Antibody Fv variants against ferrous iron transport protein A

The starting design was an antibody Fv that sat against the strands and adjoining loops of ferrous iron transport protein A from Actinomycetes. All structures and binding effects described here were computed, and none was measured.

Target: MTHPVDLIRAVPLGTRMTVRRRIPGGFSDALGELIARSDDDCTVETRRGPVTIPLSEVSAAKQVPPPPPRRAPRRPPA

Starting design: VH: QVQLVQSGAEVKKPGASVKVSCKAFGYTFTDGFMHWVRQAPGQGLEWVGWIAPRSGLTRYAQKFQGRVTMTRDTSISTAYMELSRLRSDDTAVYYCARMPIVWTYSDYSYWGQGTMVTVSS VL: DIQMTQSPSSVSASVGDRVTIACQASQSISSILNWYQQRPGKAPQLLIYKASSLASGVPSRFSGSGSGTDFTLTINSLQPEDFATYYCQQYDWLPFTFGGGTKLEIK

In silico complex, binder last:
């Protein structure tokens, strides 16, 4: 298995991904296209807009096939 | 068609700040990113950073961290770049630009006319 | 940061000549490279994106090739309007970085 930071560095820009970030008290997931990367962070274009995630805080990452399968929501849609 | 129109030339003293504006025409301003690039006289091009106008998210080249602020006003389709604590080696033409997007095979490239910022004592 | 090394820094050539300009990245950027033309006193203009794709409205005498770390811009049958400075630029990794430029002078 590829280390999640190694995956983020290796995939083409535009790859649809889930990137999990450690935060105080748990984790936060970003789902969307990888639109930028640097030595220290990556940026994912989510439905709520772009988010930048420090690579030091990434705990998991994976590619999501296009079009992505329906995800189990963290809460049901309205 | 697409046009980026920048504010006029500025002359500043060391230690001052400058704010350059870039007004966008002919496309949806909130799509994509606005880049800022500078060019010192007789020198090459240097990327300063970008802003995503929809969200306000910014990314700056490390050498400008702490001195540059990029903002926008979506109601008037205008991006701004402010550079503080100016020094003589900040003398350059500052461009706003749209650049190609990797995953769309886009050849979008639209540059403002440039804004000369001169820093002299 | 990815260093982009451009060579030569200048070249003098005649109308009708074939000119090549090289650009080398300090690490792989796949094919995520632009070529720009900048005429004196003007903003840069895109010639090539994605290393080899010709931008809209650019004459077919311009072509780009390469992937990984080594890239080339070629101008076939040089015209008087091609007098300009040419820059490569990677856009795979932040910060985006440019080559130092190649000034093309026409004899």
């Amino acid at each position: 298995m590829t280390h999640p930071v190694d995956l983020i560095r290796a995939v083409p820009l535009g790859t649809r991904m889930t990137v999990r970030r450690r935060i105080p008290g748990g984790f936060s997931d970003a789902l969307g296209e990888l639109i930028a990367r640097s030595d220290d962070d990556c940026t994912v274009e989510t439905r709520r807009g772009p988010v930048t995630i420090p690579l030091s805080e990434v705990s998991a990452a994976k590619q999501v096939p296009p079009p992505p399968p329906r995800r189990a929501p963290r809460r049901p849609p309205a | 068609q697409v046009q980026l129109v920048q504010s006029g030339a500025e002359v500043k003293k060391p230690g001052a700040s400058v704010k350059v504006s870039c007004k966008a025409f002919g496309y949806t301003f909130t799509d994509g990113f606005m880049h800022w690039v500078r060019q010192a006289p007789g020198q090459g091009l240097e990327w300063v950073g970008w802003i995503a106008p929809r969200s306000g998210l910014t990314r700056y080249a490390q050498k400008f961290q702490g001195r540059v602020t990029m903002t926008r006003d979506t109601s008037i389709s205008t991006a701004y770049m402010e550079l503080s604590r100016l020094r003589s080696d900040d003398t350059a033409v500052y461009y706003c630009a749209r650049m190609p997007i990797v995953w769309t095979y886009s050849d979008y490239s639209y540059w403002g006319q440039g804004t000369m910022v001169t820093v002299s004592s | 940061d990815i260093q982009m090394t451009q060579s030569p820094s200048s070249v003098s050539a005649s109308v009708g000549d074939r000119v090549t300009i090289a650009c080398q990245a300090s690490q792989s950027i796949s094919s995520i490279l632009n070529w720009y033309q900048q005429r004196p006193g003007k903003a840069p203009q895109l010639l090539i994106y994605k290393a080899s794709s010709l931008a809209s409205g650019v004459p077919s005498r311009f072509s780009g090739s390469g992937s990984g770390t080594d890239f080339t811009l070629t101008i076939n049958s040089l015209q008087p309007e091609d007098f300009a400075t040419y820059y490569c630029q990677q856009y795979d990794w932040l910060p985006f970085t440019f080559g130092g430029g190649t000034k093309l002078e026409i004899k």

Numbering is sequential along each chain. Heavy-chain F33 and W50 rested on target I35 and A36, respectively. Heavy-chain S55 and L57 lay against target P50, heavy-chain R59 formed a salt bridge with target D41, and CDR-H3 covered target L13. CDR-L3 gathered around target R37.

The first variant, light-chain L94->T in CDR-L3, scored far below the starting design. The leucine had packed against target A36 while its backbone hydrogen-bonded to that of target R37. With threonine, the complex could not be placed reliably. Threonine can make the same backbone bond, so the larger nonpolar side chain probably mattered.

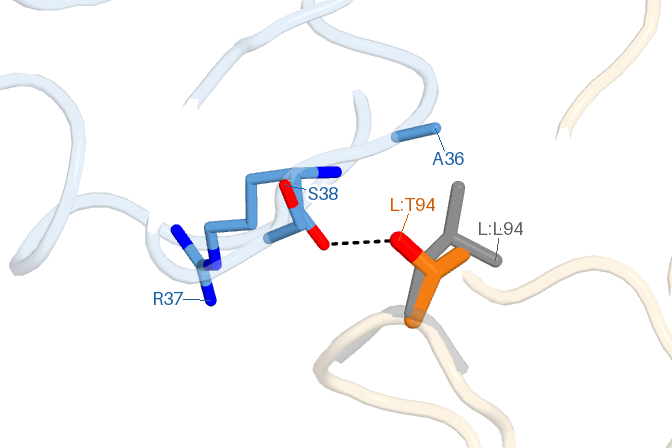
Light-chain L94->T near target A36, R37 and S38, with the old side chain gray, the new one orange and target residues blue. Throughout, dashed lines are the polar contacts of just the one model drawn; some don't hold up in repeat predictions, and the text doesn't count them.

Pairing light-chain D92->F with W93->Y made the modelled interaction much weaker. The aspartate had formed a salt bridge with target R37, and the tryptophan had spread over target R9, R37 and S38. No dependable pose emerged, and the lost charge, the smaller ring or both could have been responsible.

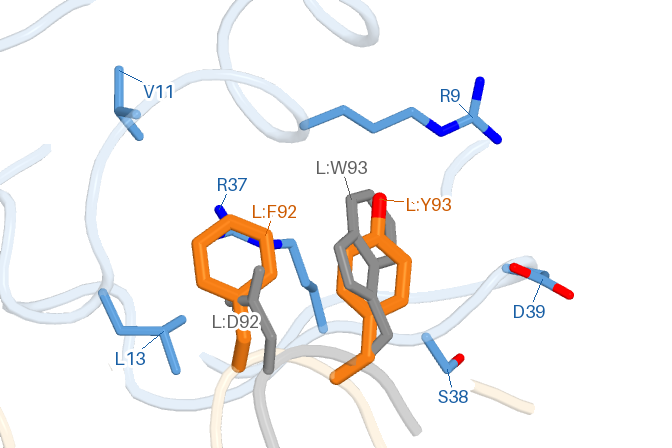
Light-chain D92->F and W93->Y beside target R9, L13, R37 and S38.

Heavy-chain V102->G and W103->P, made together in CDR-H3, scored above the start and became the current lead. The pose shifted. Where valine had touched target L13, glycine made a backbone hydrogen bond with target I35. Proline kept the tryptophan's contacts with target L13 and G14, though not I35.

Elsewhere, heavy-chain F33 reached target P50 as heavy-chain S55 and L57 left it, and heavy-chain R59 and T104 gained hydrogen bonds to target S38 and E33, respectively. A slimmer loop may have let the backbone approach the strand, though this variant did not separate the swaps.

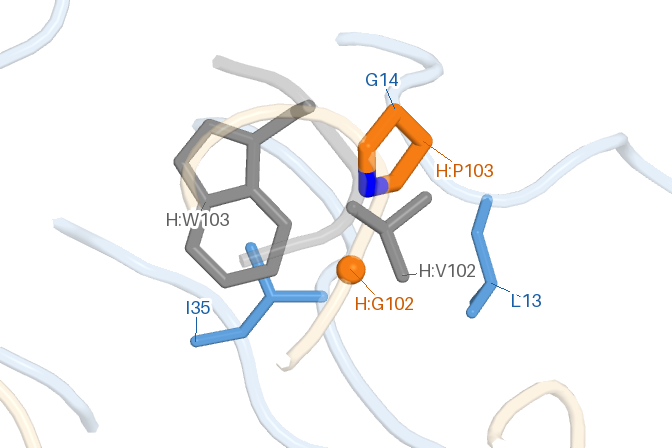
Heavy-chain V102->G and W103->P near target L13, G14 and I35, with the old binder laid onto the new pose.

The predicted effect of heavy-chain Y108->N with light-chain W93->N was strongly negative. The CDR-H3 tyrosine had leaned on P76 in the target's tail, and the tryptophan on target R9, R37 and S38. With small amides replacing both rings, the pose became uncertain, plausibly for want of packing surface.

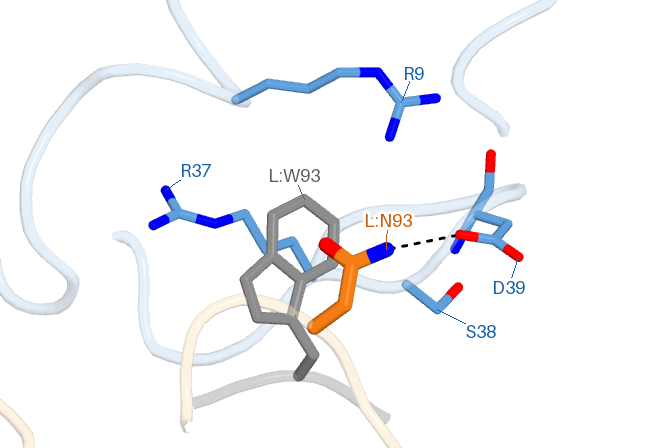
Light-chain W93->N beside target R9, R37, S38 and D39.

Heavy-chain F33->N, in CDR-H1, scored far below the current lead. The phenyl ring had spanned target I35 and P50, whereas the asparagine variant found no reliable placement. A short polar group was probably a poor match for those nonpolar residues.

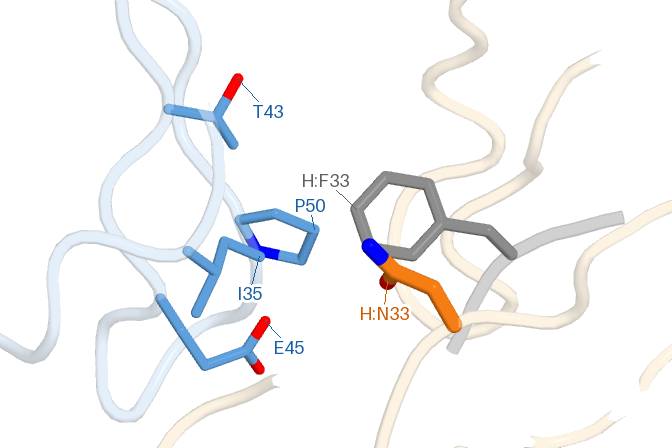
Heavy-chain F33->N among target I35, T43, E45 and P50.

With heavy-chain T28->S, also in CDR-H1, the modelled interaction was essentially unchanged, and the swap was not kept. Threonine had only grazed target P77 and serine made no lasting contact, so little seemed to depend on that methyl group.

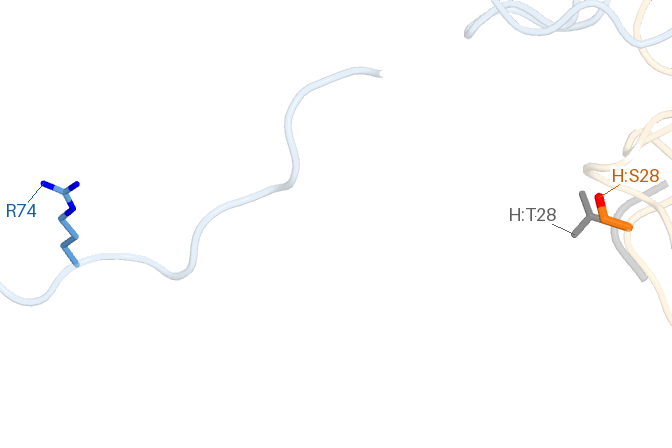
Heavy-chain T28->S with target R74.

Heavy-chain L57->Q in CDR-H2 strengthened the modelled interaction and was carried forward. The leucine had lacked a steady partner since the pose shifted, while glutamine hydrogen-bonded to the backbone of target T52. Its flexible amide apparently suited an available backbone group on that strand.

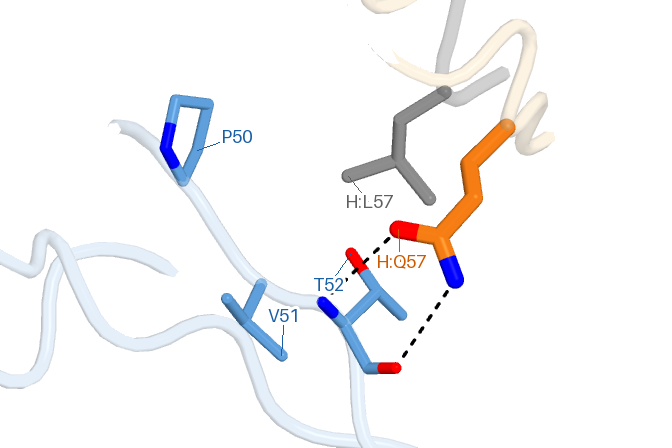
Heavy-chain L57->Q alongside target P50, V51 and T52.

In CDR-H3, heavy-chain G102->T had a large negative predicted effect. Glycine's backbone bond to target I35 gave way to simple packing on that residue. Heavy-chain I101 also lost its packing on target I35, and heavy-chain Y108 moved from target P77 to P76. The branched side chain may have held the loop off the strand.

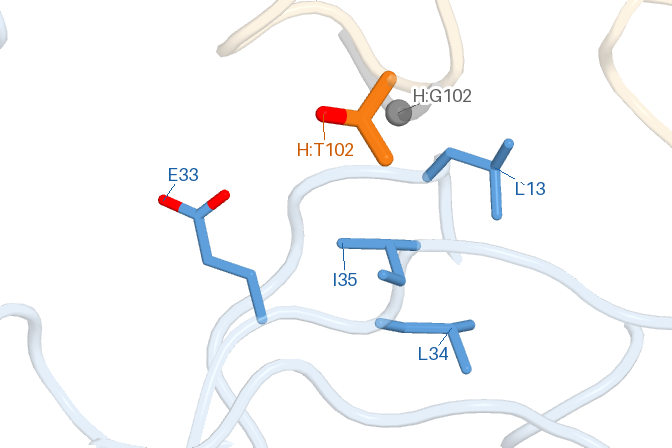
Heavy-chain G102->T near target L13, E33, L34 and I35.

The variant carrying light-chain L94->P scored far below the current lead. Leucine had both packed against target R37 and bonded to its backbone, and proline left no trustworthy pose. Proline lacks an amide hydrogen and restricts the backbone, but the earlier threonine result suggested that losing the leucine side chain was itself costly.

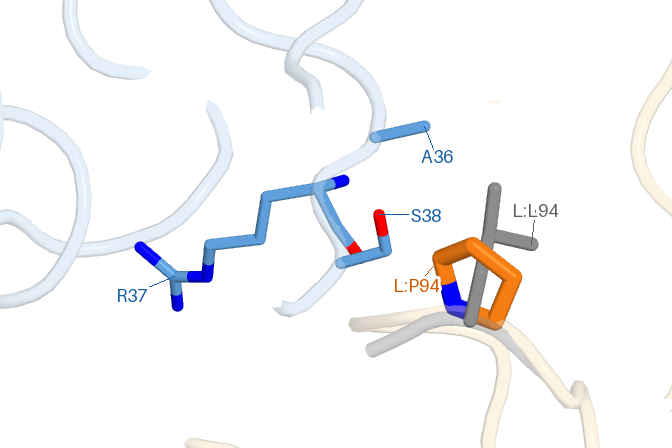
Light-chain L94->P near target A36, R37 and S38, with the variant laid onto the earlier design's pose.

Heavy-chain Y108->K weakened the modelled interaction sharply. The tyrosine had been lying against target P77 and A78, and with lysine the complex had no well-defined arrangement. Losing the ring or bringing a positive charge near target R75 might have contributed, but the contacts did not settle the cause.

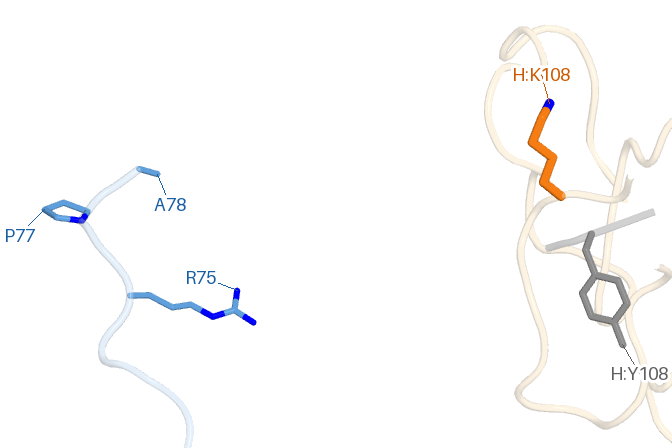
Heavy-chain Y108->K beside target R75, P77 and A78.

For heavy-chain A52->I in CDR-H2, the predicted effect was positive, and this variant became the current lead. Alanine had made no steady contact, whereas isoleucine reached target P50, probably filling a space beside its nonpolar ring. Heavy-chain F33 also gained packing on target T43, while heavy-chain Y108 let go of target P77.

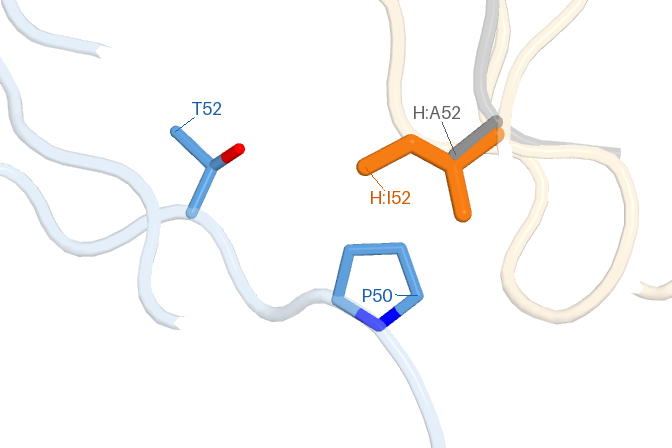
Heavy-chain A52->I next to target P50 and T52.

Heavy-chain G102->V, which restored the starting residue, scored below the current lead. Valine packed on target L13, but the backbone bond to target I35 disappeared. Heavy-chain P103 slid from target L13 to E33, and heavy-chain T104 lost its hydrogen bond to that glutamate. As with threonine, a branched side chain seemed to disturb the loop's fit.

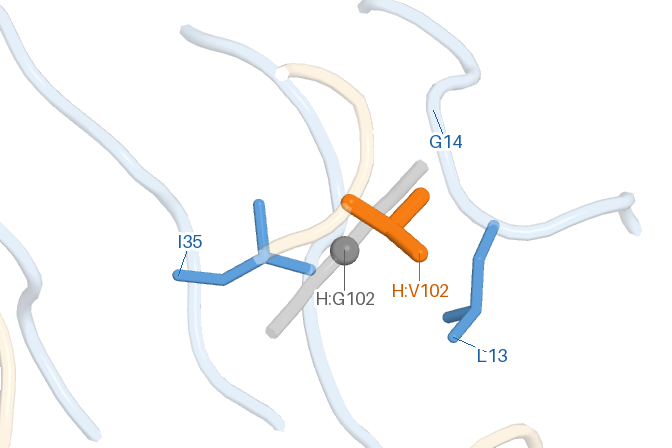
Heavy-chain G102->V near target L13, G14 and I35.

Combining heavy-chain T104->S with light-chain W93->N gave a much weaker modelled interaction. In CDR-H3, serine kept the hydrogen bond to target E33 but lost threonine's packing there. Asparagine merely brushed target R37, S38 and D39 in place of the tryptophan's broad contact, and light-chain L94 stopped packing on target R37. The missing ring looked the likelier cause, though this pair could not establish that.

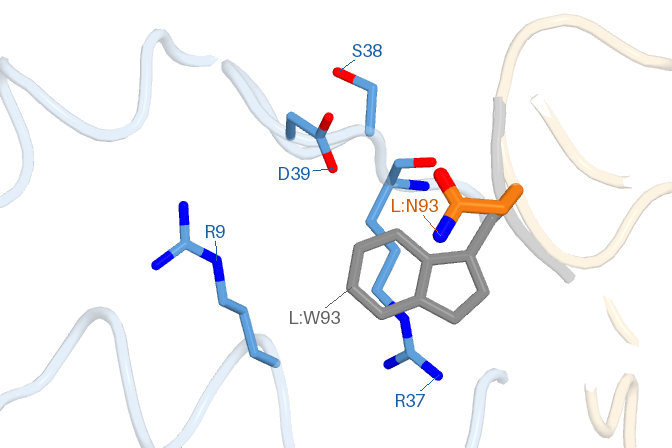
Light-chain W93->N with target R9, R37, S38 and D39.

Heavy-chain I52->V together with light-chain Y91->W scored far below the current lead. Valine still reached target P50, and the new CDR-L3 tryptophan packed on target L13, which tyrosine had only skimmed. However, heavy-chain G102 lost its backbone bond to target I35. The larger ring may have nudged CDR-H3, but neither swap was tested alone.

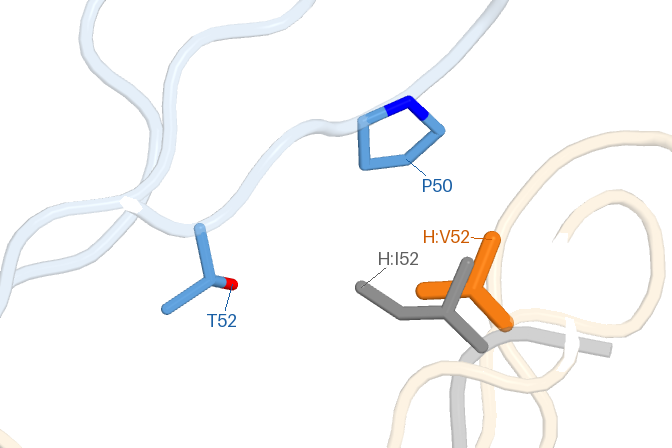
Heavy-chain I52->V beside target P50 and T52.

The predicted effect of heavy-chain I101->K in CDR-H3 was negative. Isoleucine had lightly touched target I35 and A36, while lysine packed against target E45 and formed a salt bridge with it. Light-chain I32 also gained contact with target L13. Yet the backbone bond between heavy-chain G102 and target I35 was lost again, which may have outweighed those gains.

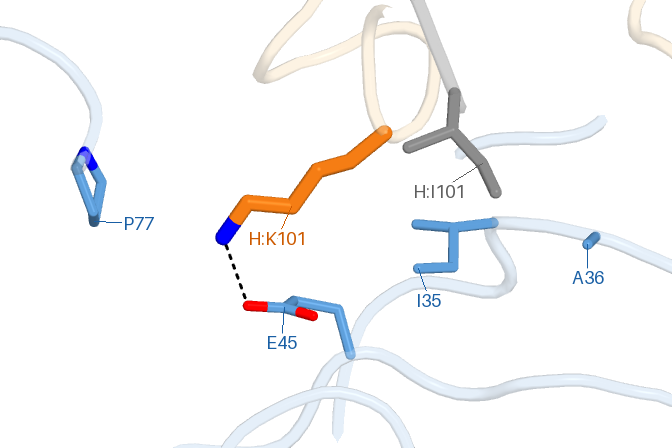
Heavy-chain I101->K among target I35, A36, E45 and P77.

On its own, light-chain W93->N made the modelled interaction far weaker. Asparagine retained packing on target R37 but did not cover target R9 or S38 as tryptophan had. This swap could therefore have accounted for much of the loss in both pairs that contained it, probably because the patch called for a broad ring.

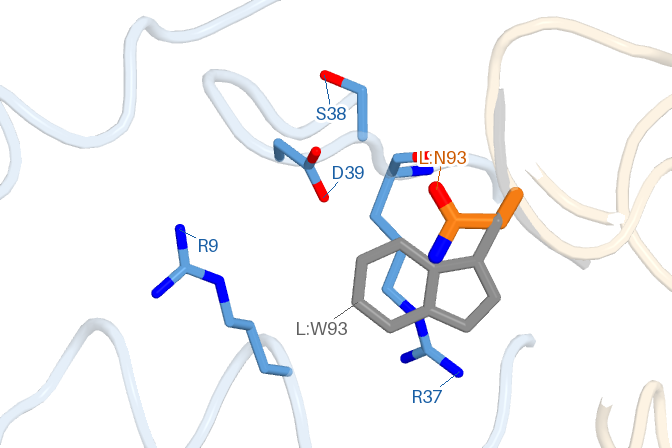
Light-chain W93->N against target R9, R37, S38 and D39.

The best design overall carried heavy-chain A52->I, L57->Q, V102->G and W103->P, with the light chain unchanged. It scored far above the start, and its interface was predicted with confidence.

Final design: VH: QVQLVQSGAEVKKPGASVKVSCKAFGYTFTDGFMHWVRQAPGQGLEWVGWIIPRSGQTRYAQKFQGRVTMTRDTSISTAYMELSRLRSDDTAVYYCARMPIGPTYSDYSYWGQGTMVTVSS VL: DIQMTQSPSSVSASVGDRVTIACQASQSISSILNWYQQRPGKAPQLLIYKASSLASGVPSRFSGSGSGTDFTLTINSLQPEDFATYYCQQYDWLPFTFGGGTKLEIK

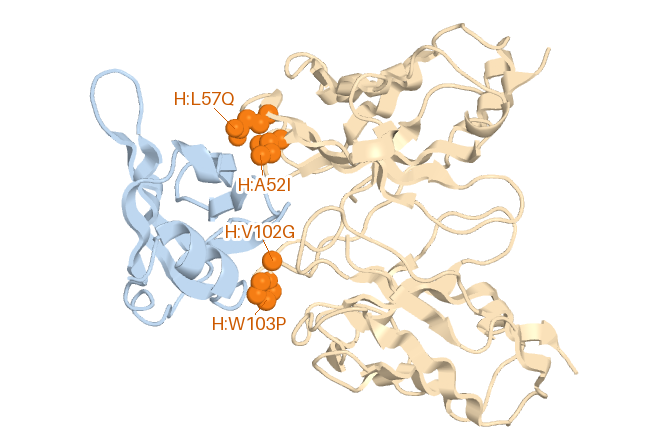
The whole final complex, with the target pale blue, the binder pale orange and side chains that differ from the start as orange spheres.

The predictions favored nonpolar cover over target I35, A36 and P50, supplied by aromatic heavy-chain F33 and W50 and aliphatic I52. Around that patch they favored polar partners: heavy-chain Q57 for the backbone of target T52, heavy-chain R59 for target S38 and D41, and heavy-chain T104 for target E33. Of these, heavy-chain W50 and R59 were never varied, and T104 was changed only in a pair. In CDR-H3, the preferred arrangement was heavy-chain G102 bonded to the backbone of target I35, followed by a proline resting on target L13 and G14. Around target R37, it was the broad ring of light-chain W93 and the nonpolar L94, with acidic light-chain D92 supplying a salt bridge.

The predictions argued against small polar residues at heavy-chain 33 or light-chain 93 and 94, proline at light-chain 94, branched residues at heavy-chain 102, and lysine at heavy-chain 101 or 108. They also disfavored new side-chain contacts, even a salt bridge, that came at the expense of the backbone bond to target I35.